Shaping a minibinder against a Thermus TolC family protein

The starting design is a helical, 63-residue minibinder that sits against a mostly helical patch of its target, a TolC family protein from Thermus.

Target: MTELENEVRQAFERYRKALEEALEATLERTRAKEALEARVAQGLLSGEIQGKNAEEREAKARVTYADLYQALAEAEERYQRAKTALEMARAYTEEVGLLARLLFTREVAHVA

Starting design: MNFSKEEILELAEQMFENGDPSDAEIKAFLYLLTGNEEEAEELFEKYKDDLKGLLEFVEKYLS

A model of the two together, with the target as the first chain:
Amino acid sequence: MTELENEVRQAFERYRKALEEALEATLERTRAKEALEARVAQGLLSGEIQGKNAEEREAKARVTYADLYQALAEAEERYQRAKTALEMARAYTEEVGLLARLLFTREVAHVA
Amino acid sequence: MNFSKEEILELAEQMFENGDPSDAEIKAFLYLLTGNEEEAEELFEKYKDDLKGLLEFVEKYLS
């Protein structure tokens, strides 16, 4: 019983930590998007990124704001990894919960 | 932000009337206009296929 309680508590602790990391990754992704969007808008207004078509303007933006594009790409990767880790933690918590119910049901039936 | 309403509206007219703006450029403009990423994404989805309607929205927003 105590070992089972500890496994259940550990599963929920892992799940809560995964949720906190997913939230932090989501916020960082949003901040990276906002930073890039602000600079692109400023670049369009100021004429820093000019071009005859969208492809030419995008090429200039990717060169001119390369550090912001890189930060966004890294934030997006962290976000995807955090979402996957959260899905795995949720699945693990469900598995531990199912096993706990199966073992407890056997114990209760045996005593009764 | 040091851009006038007139400068912002001029960009919108150039972009949405006869321009060929990318999705990223539209989103960046909408973030500039609203200051809110969620709002910018909602407006983008609402107007991405109706840039004339978007320009009209921007004109009212800035008035």

The binder's second helix lays A28, Y31 and L32 along the target stretch from E34 to L45. Binder F3 and L11 also meet target L45, while binder E25 forms a salt bridge with target R57. Both chains have an E37, and these like charges lie close together.

All structures, gains and losses here are computational estimates rather than measurements. Each mutant carries two binder replacements and is compared with the reference, the best design so far.

1. Do P to S at position 21 and L to V at position 32 compromise binding? Prediction: Yes, severely. In the reference, loop residue P21 grazes target R57, and L32 rests on target A41 and L45. The mutant has no reliable placement, so its contacts are unknown.

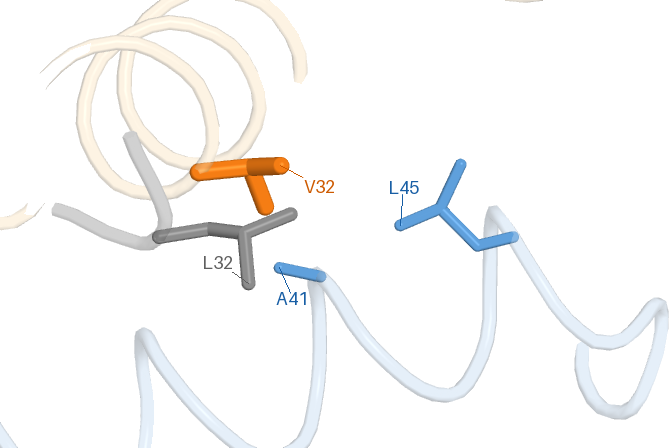
L to V at position 32 near target A41 and L45, with the old side chain gray, the new one orange and target residues blue. In every panel, a dashed line is a polar contact in that particular model; the description keeps to bonds found in a majority of the models.

2. Would you expect F to Y at position 3 and Y to E at position 31 to help engagement? Prediction: No, they should greatly hinder it. F3 normally meets target Q42 and L45, and Y31 covers target E34, E37 and A38. No convincing complex forms, perhaps because those glutamates repel the new one.

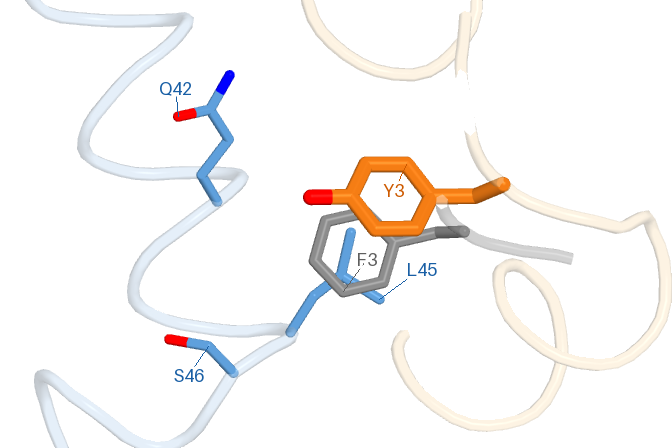
F to Y at position 3, overlaid on the reference pose beside target Q42, L45 and S46.

3. True or false: E to P at position 25 and E to A at position 37 boost affinity? Prediction: False; it plummets, and the pose becomes uncertain. Proline cannot keep the salt bridge to target R57 and may distort helix 2, while alanine may fall short of target T30 and E34.

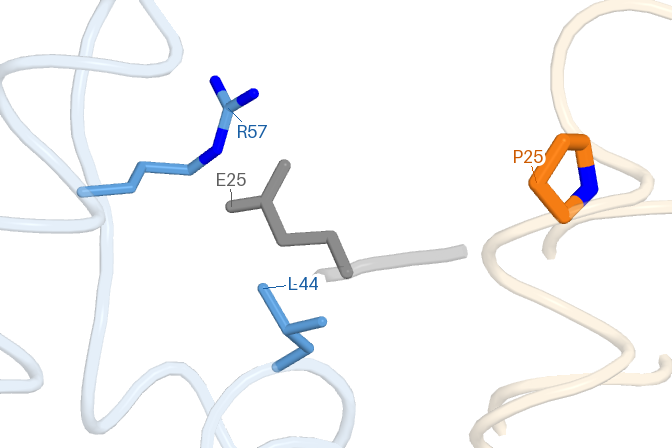
E to P at position 25, overlaid on the reference pose beside target L44 and R57.

4. Do P to Y at position 21 and A to N at position 28 improve or spoil binding? Prediction: They spoil it badly, leaving no dependable fit. P21 only brushes the target, but A28 nestles against target E37, V40 and A41, where asparagine may be too large and polar.

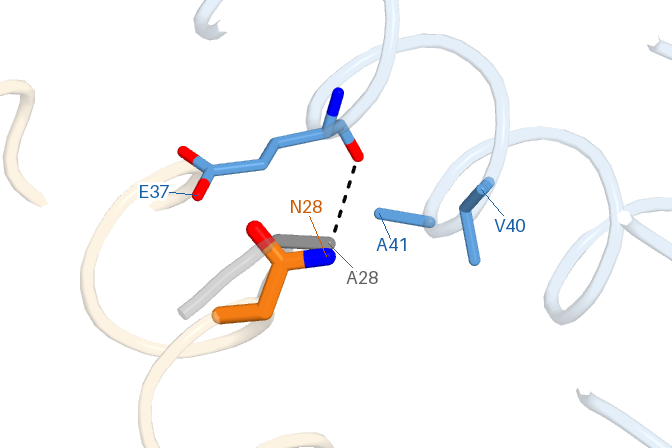
A to N at position 28, with target E37, V40 and A41.

5. Say we introduce E to M at position 10 and E to S at position 17: gain, loss or no real change? Prediction: A large loss, with no settled pose. Neither helix 1 glutamate steadily touches the target, so contacts do not explain this.

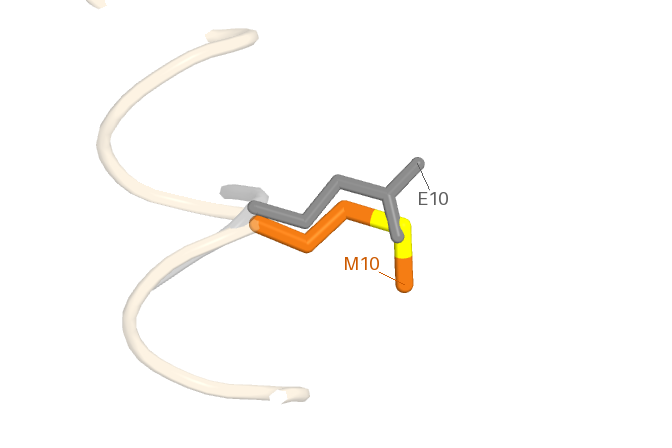
E to M at position 10, overlaid on the reference pose with no target residue close enough to draw.

6. Is F to L at position 3 with S to T at position 22 a downgrade? Prediction: Yes, a steep one, and the docking is unclear. S22 merely skims target A54, whereas F3 lies against target Q42 and L45, so losing its ring may matter.

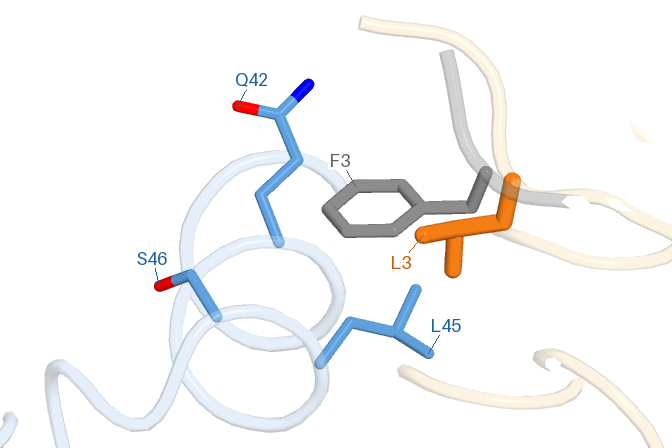
F to L at position 3, overlaid on the reference pose beside target Q42, L45 and S46.

7. Do L to T at position 32 and E to K at position 37 compromise binding? Prediction: Yes, heavily. Lysine might seem suited to target E34 and E37, yet the mutant cannot be placed reliably. Threonine may be too polar for target A41 and L45.

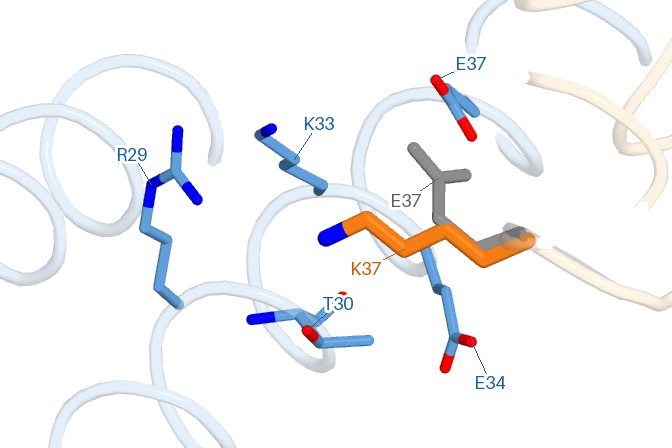
E to K at position 37, overlaid on the reference pose near target T30, K33, E34 and E37.

8. Would you expect L to Y at position 11 and A to M at position 24 to help engagement? Prediction: Yes, greatly. Y11 keeps leucine's contacts with target L44 and L45. Where A24 has no steady partner, M24 reaches target L36, E37 and V40, plausibly burying more nonpolar surface. Binder F3 also gains target S46, while target R57 gains packing from binder M15 and a hydrogen bond from the backbone of binder G19. This mutant becomes the reference.

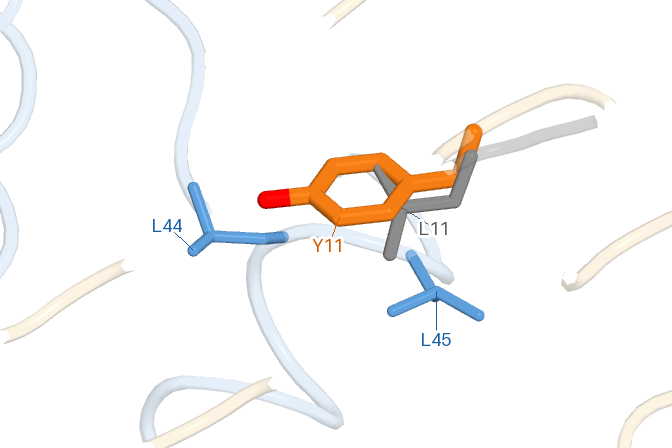
L to Y at position 11, with target L44 and L45.

9. True or false: K to F at position 27 and A to G at position 28 boost affinity? Prediction: False; it goes down. F27 meets target E37 more fully than lysine does, and the binder's nearby glutamates no longer crowd that residue. However, G28 gives up most of alanine's packing on target E37, V40 and A41, and may loosen the helix.

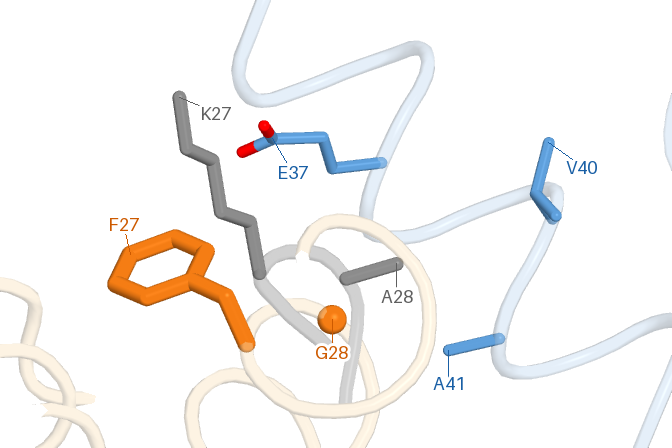
A to G at position 28 and K to F at position 27, with target E37, V40 and A41.

10. Do S to G at position 22 and A to L at position 28 improve or spoil binding? Prediction: They spoil it severely. S22 has little contact to lose, but leucine probably overfills alanine's space against target E37, V40 and A41. No credible pose emerges.

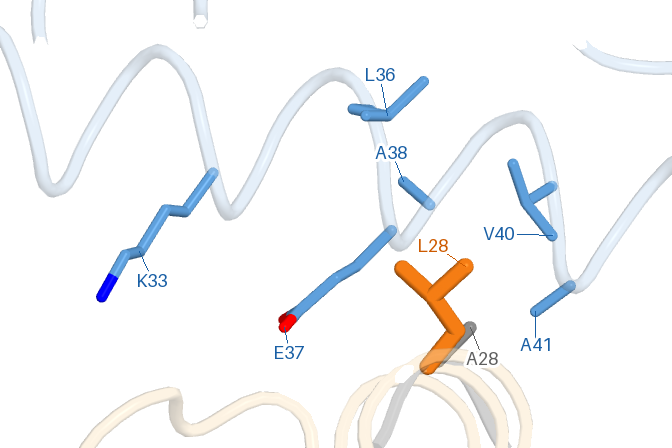
A to L at position 28, overlaid on the reference pose near target E37, V40 and A41.

11. Say we introduce E to Q at position 25 and A to V at position 28: gain, loss or neither? Prediction: A large loss, with the fit unresolved. Glutamine lacks the charge that pairs with target R57, and branched valine may crowd the target helix.

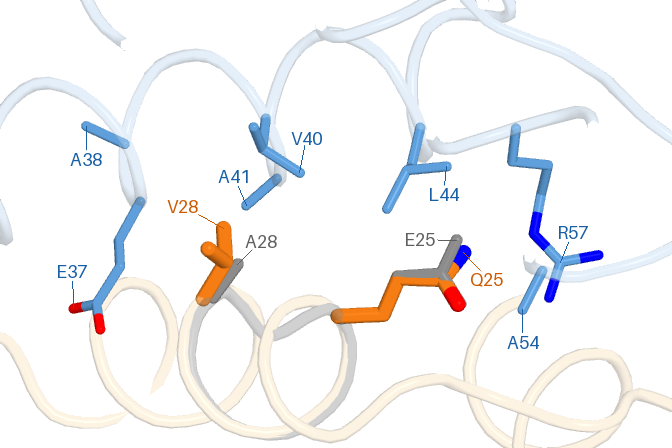
E to Q at position 25 and A to V at position 28, overlaid on the reference pose near target V40, A41 and R57.

12. Is E to D at position 7 with E to F at position 25 a downgrade? Prediction: Yes, a major one, without a trustworthy pose. E7 only grazes target L45, so the likelier cost is E25's salt bridge to target R57.

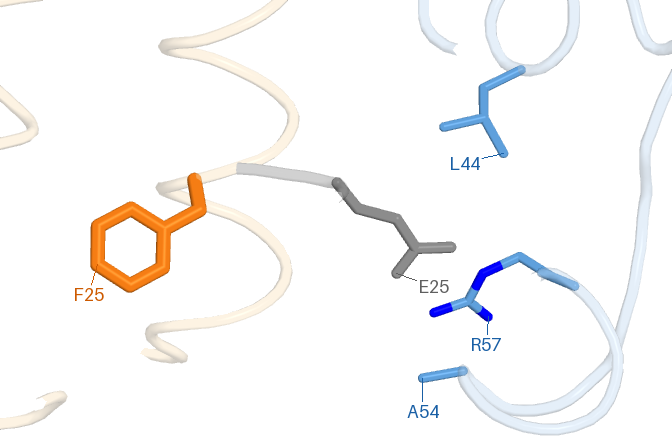
E to F at position 25, overlaid on the reference pose beside target L44, A54 and R57.

13. Do M to S at position 15 and E to H at position 37 compromise binding? Prediction: Yes, severely, and the placement is uncertain. Binder M15 leans on target R57, and binder E37 on target E34. Disturbing those contacts may outweigh any relief from charge repulsion.

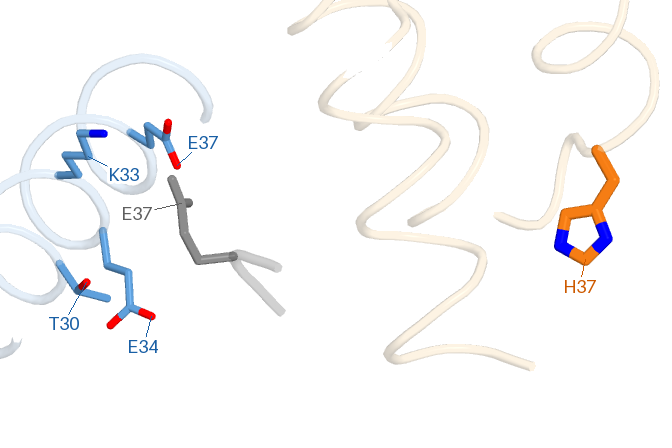
E to H at position 37, overlaid on the reference pose near target T30, K33, E34 and E37.

14. Would you expect F to Y at position 3 and M to Q at position 15 to help engagement? Prediction: No, they should hinder it. Y3 keeps target L45 but loses Q42 and S46, Q15 hardly reaches target R57, and binder M24 leaves target E37. The more polar side chains seem to pack less well.

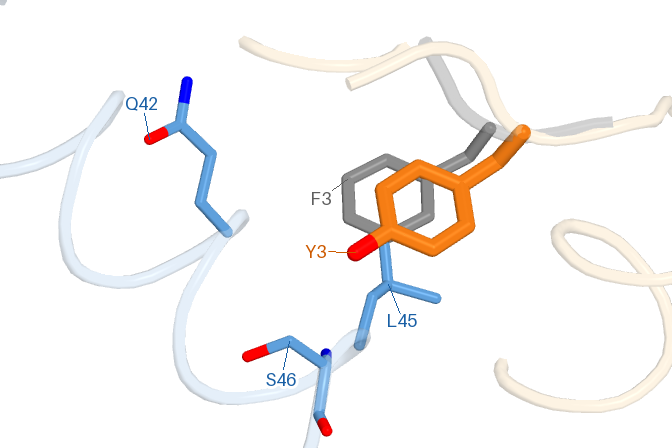
F to Y at position 3, with target Q42, L45 and S46.

15. True or false: Y to R at position 11 and K to R at position 27 boost affinity? Prediction: False; it drops sharply. R11 keeps target L45 but trades packing on target L44 for a hydrogen bond to its backbone. R27, like lysine, just brushes target E37. Binder F3 loses target Q42, and binder M15 and G19 lose target R57, suggesting a wider shift.

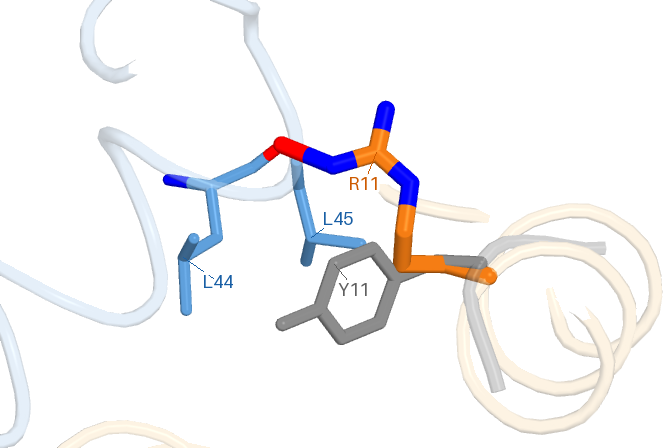
Y to R at position 11, with target L44 and L45.

16. Do Y to R at position 11 and E to D at position 25 improve or spoil binding? Prediction: They spoil it badly, with no clear docking. Arginine probably suits target L44 and L45 poorly, and aspartate may be too short to reach target R57.

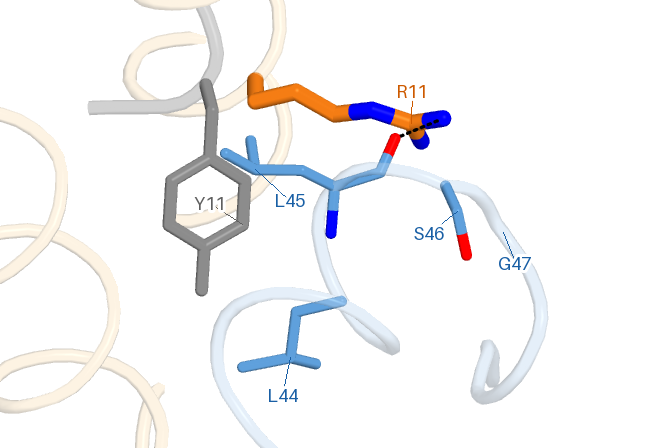
Y to R at position 11, with target L44, L45, S46 and G47.

17. Say we introduce F to S at position 3 and G to Q at position 19: gain, loss or neither? Prediction: A large loss, leaving the pose in doubt. Serine lacks the ring that covers target Q42, L45 and S46, and glutamine may reshape the loop whose backbone bonds to target R57.

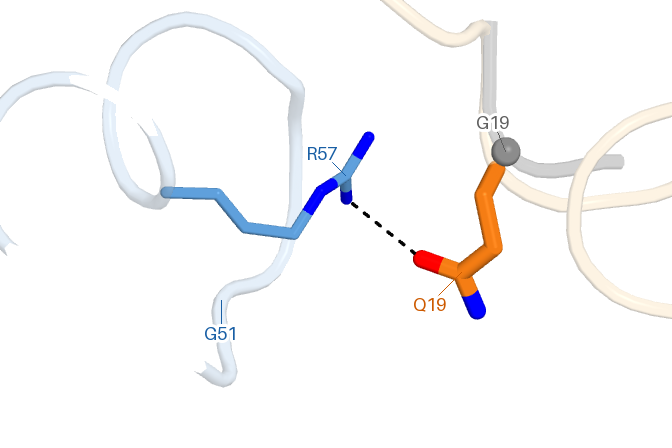
G to Q at position 19, with target G51 and R57.

18. Is P to S at position 21 with L to V at position 32 a downgrade from the current reference? Prediction: No, an upgrade. S21 lightly touches target A54 as well as R57, while V32 leaves target L45 and only skims A41. Binder F3 and Y11 gain target A41, and binder D20 gains target N53, although binder F3, Y11 and M15 lose target S46, L45 and R57, respectively. The same pair fares far worse in mutant 1, so its effect appears to depend on Y11, M24 or both. Both replacements are kept.

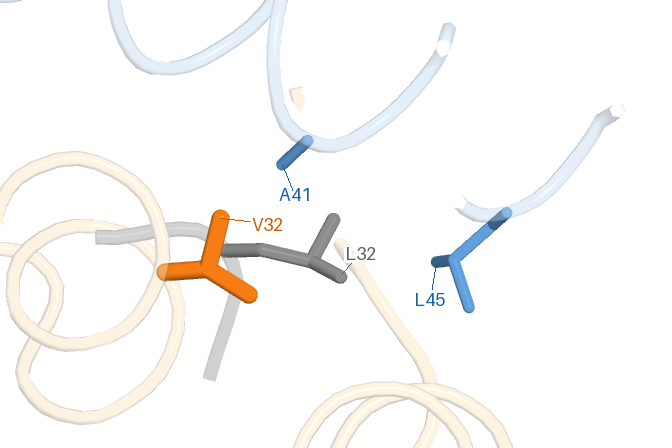
L to V at position 32, with target A41 and L45.

Mutant 18 is the best overall, carrying Y11, S21, M24 and V32. It is predicted to be far better than the start, with a confidently modelled interface.

Final design: MNFSKEEILEYAEQMFENGDSSDMEIKAFLYVLTGNEEEAEELFEKYKDDLKGLLEFVEKYLS

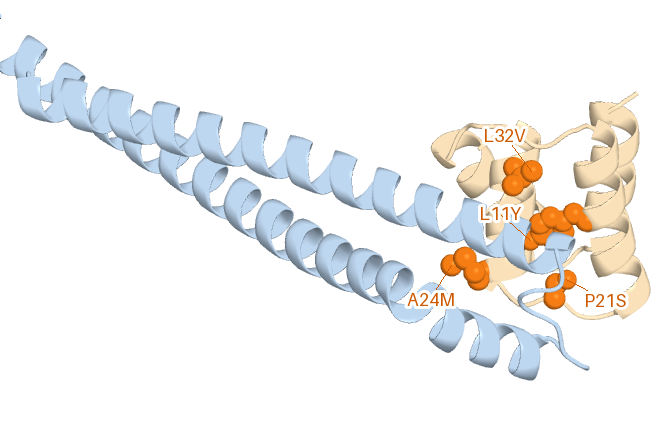
The final complex, with the target pale blue, the binder pale orange and side chains that differ from the start as orange spheres.

So what does this target want? Because replacements come in pairs, single-position lessons are inferences. The predictions favor nonpolar coverage of the target helix: phenylalanine at binder position 3 against target A41, Q42 and L45, tyrosine at 11 against target A41 and L44, methionine at 24 against target L36 and V40, and tyrosine at 31 across target E34 and E37. Close-fitting position 28 does best with alanine.

They also favor acidic partners for the target's basic residues: binder D20 and E25 for target R57, and binder E41 for target K33. Binder E37 is worth keeping despite the like charge nearby.

In the binder, the predictions argue against glycine or anything larger than alanine at 28, arginine at 11, and replacing F3 or E25. They favor the S21 and V32 pair only with Y11 and M24 already in place.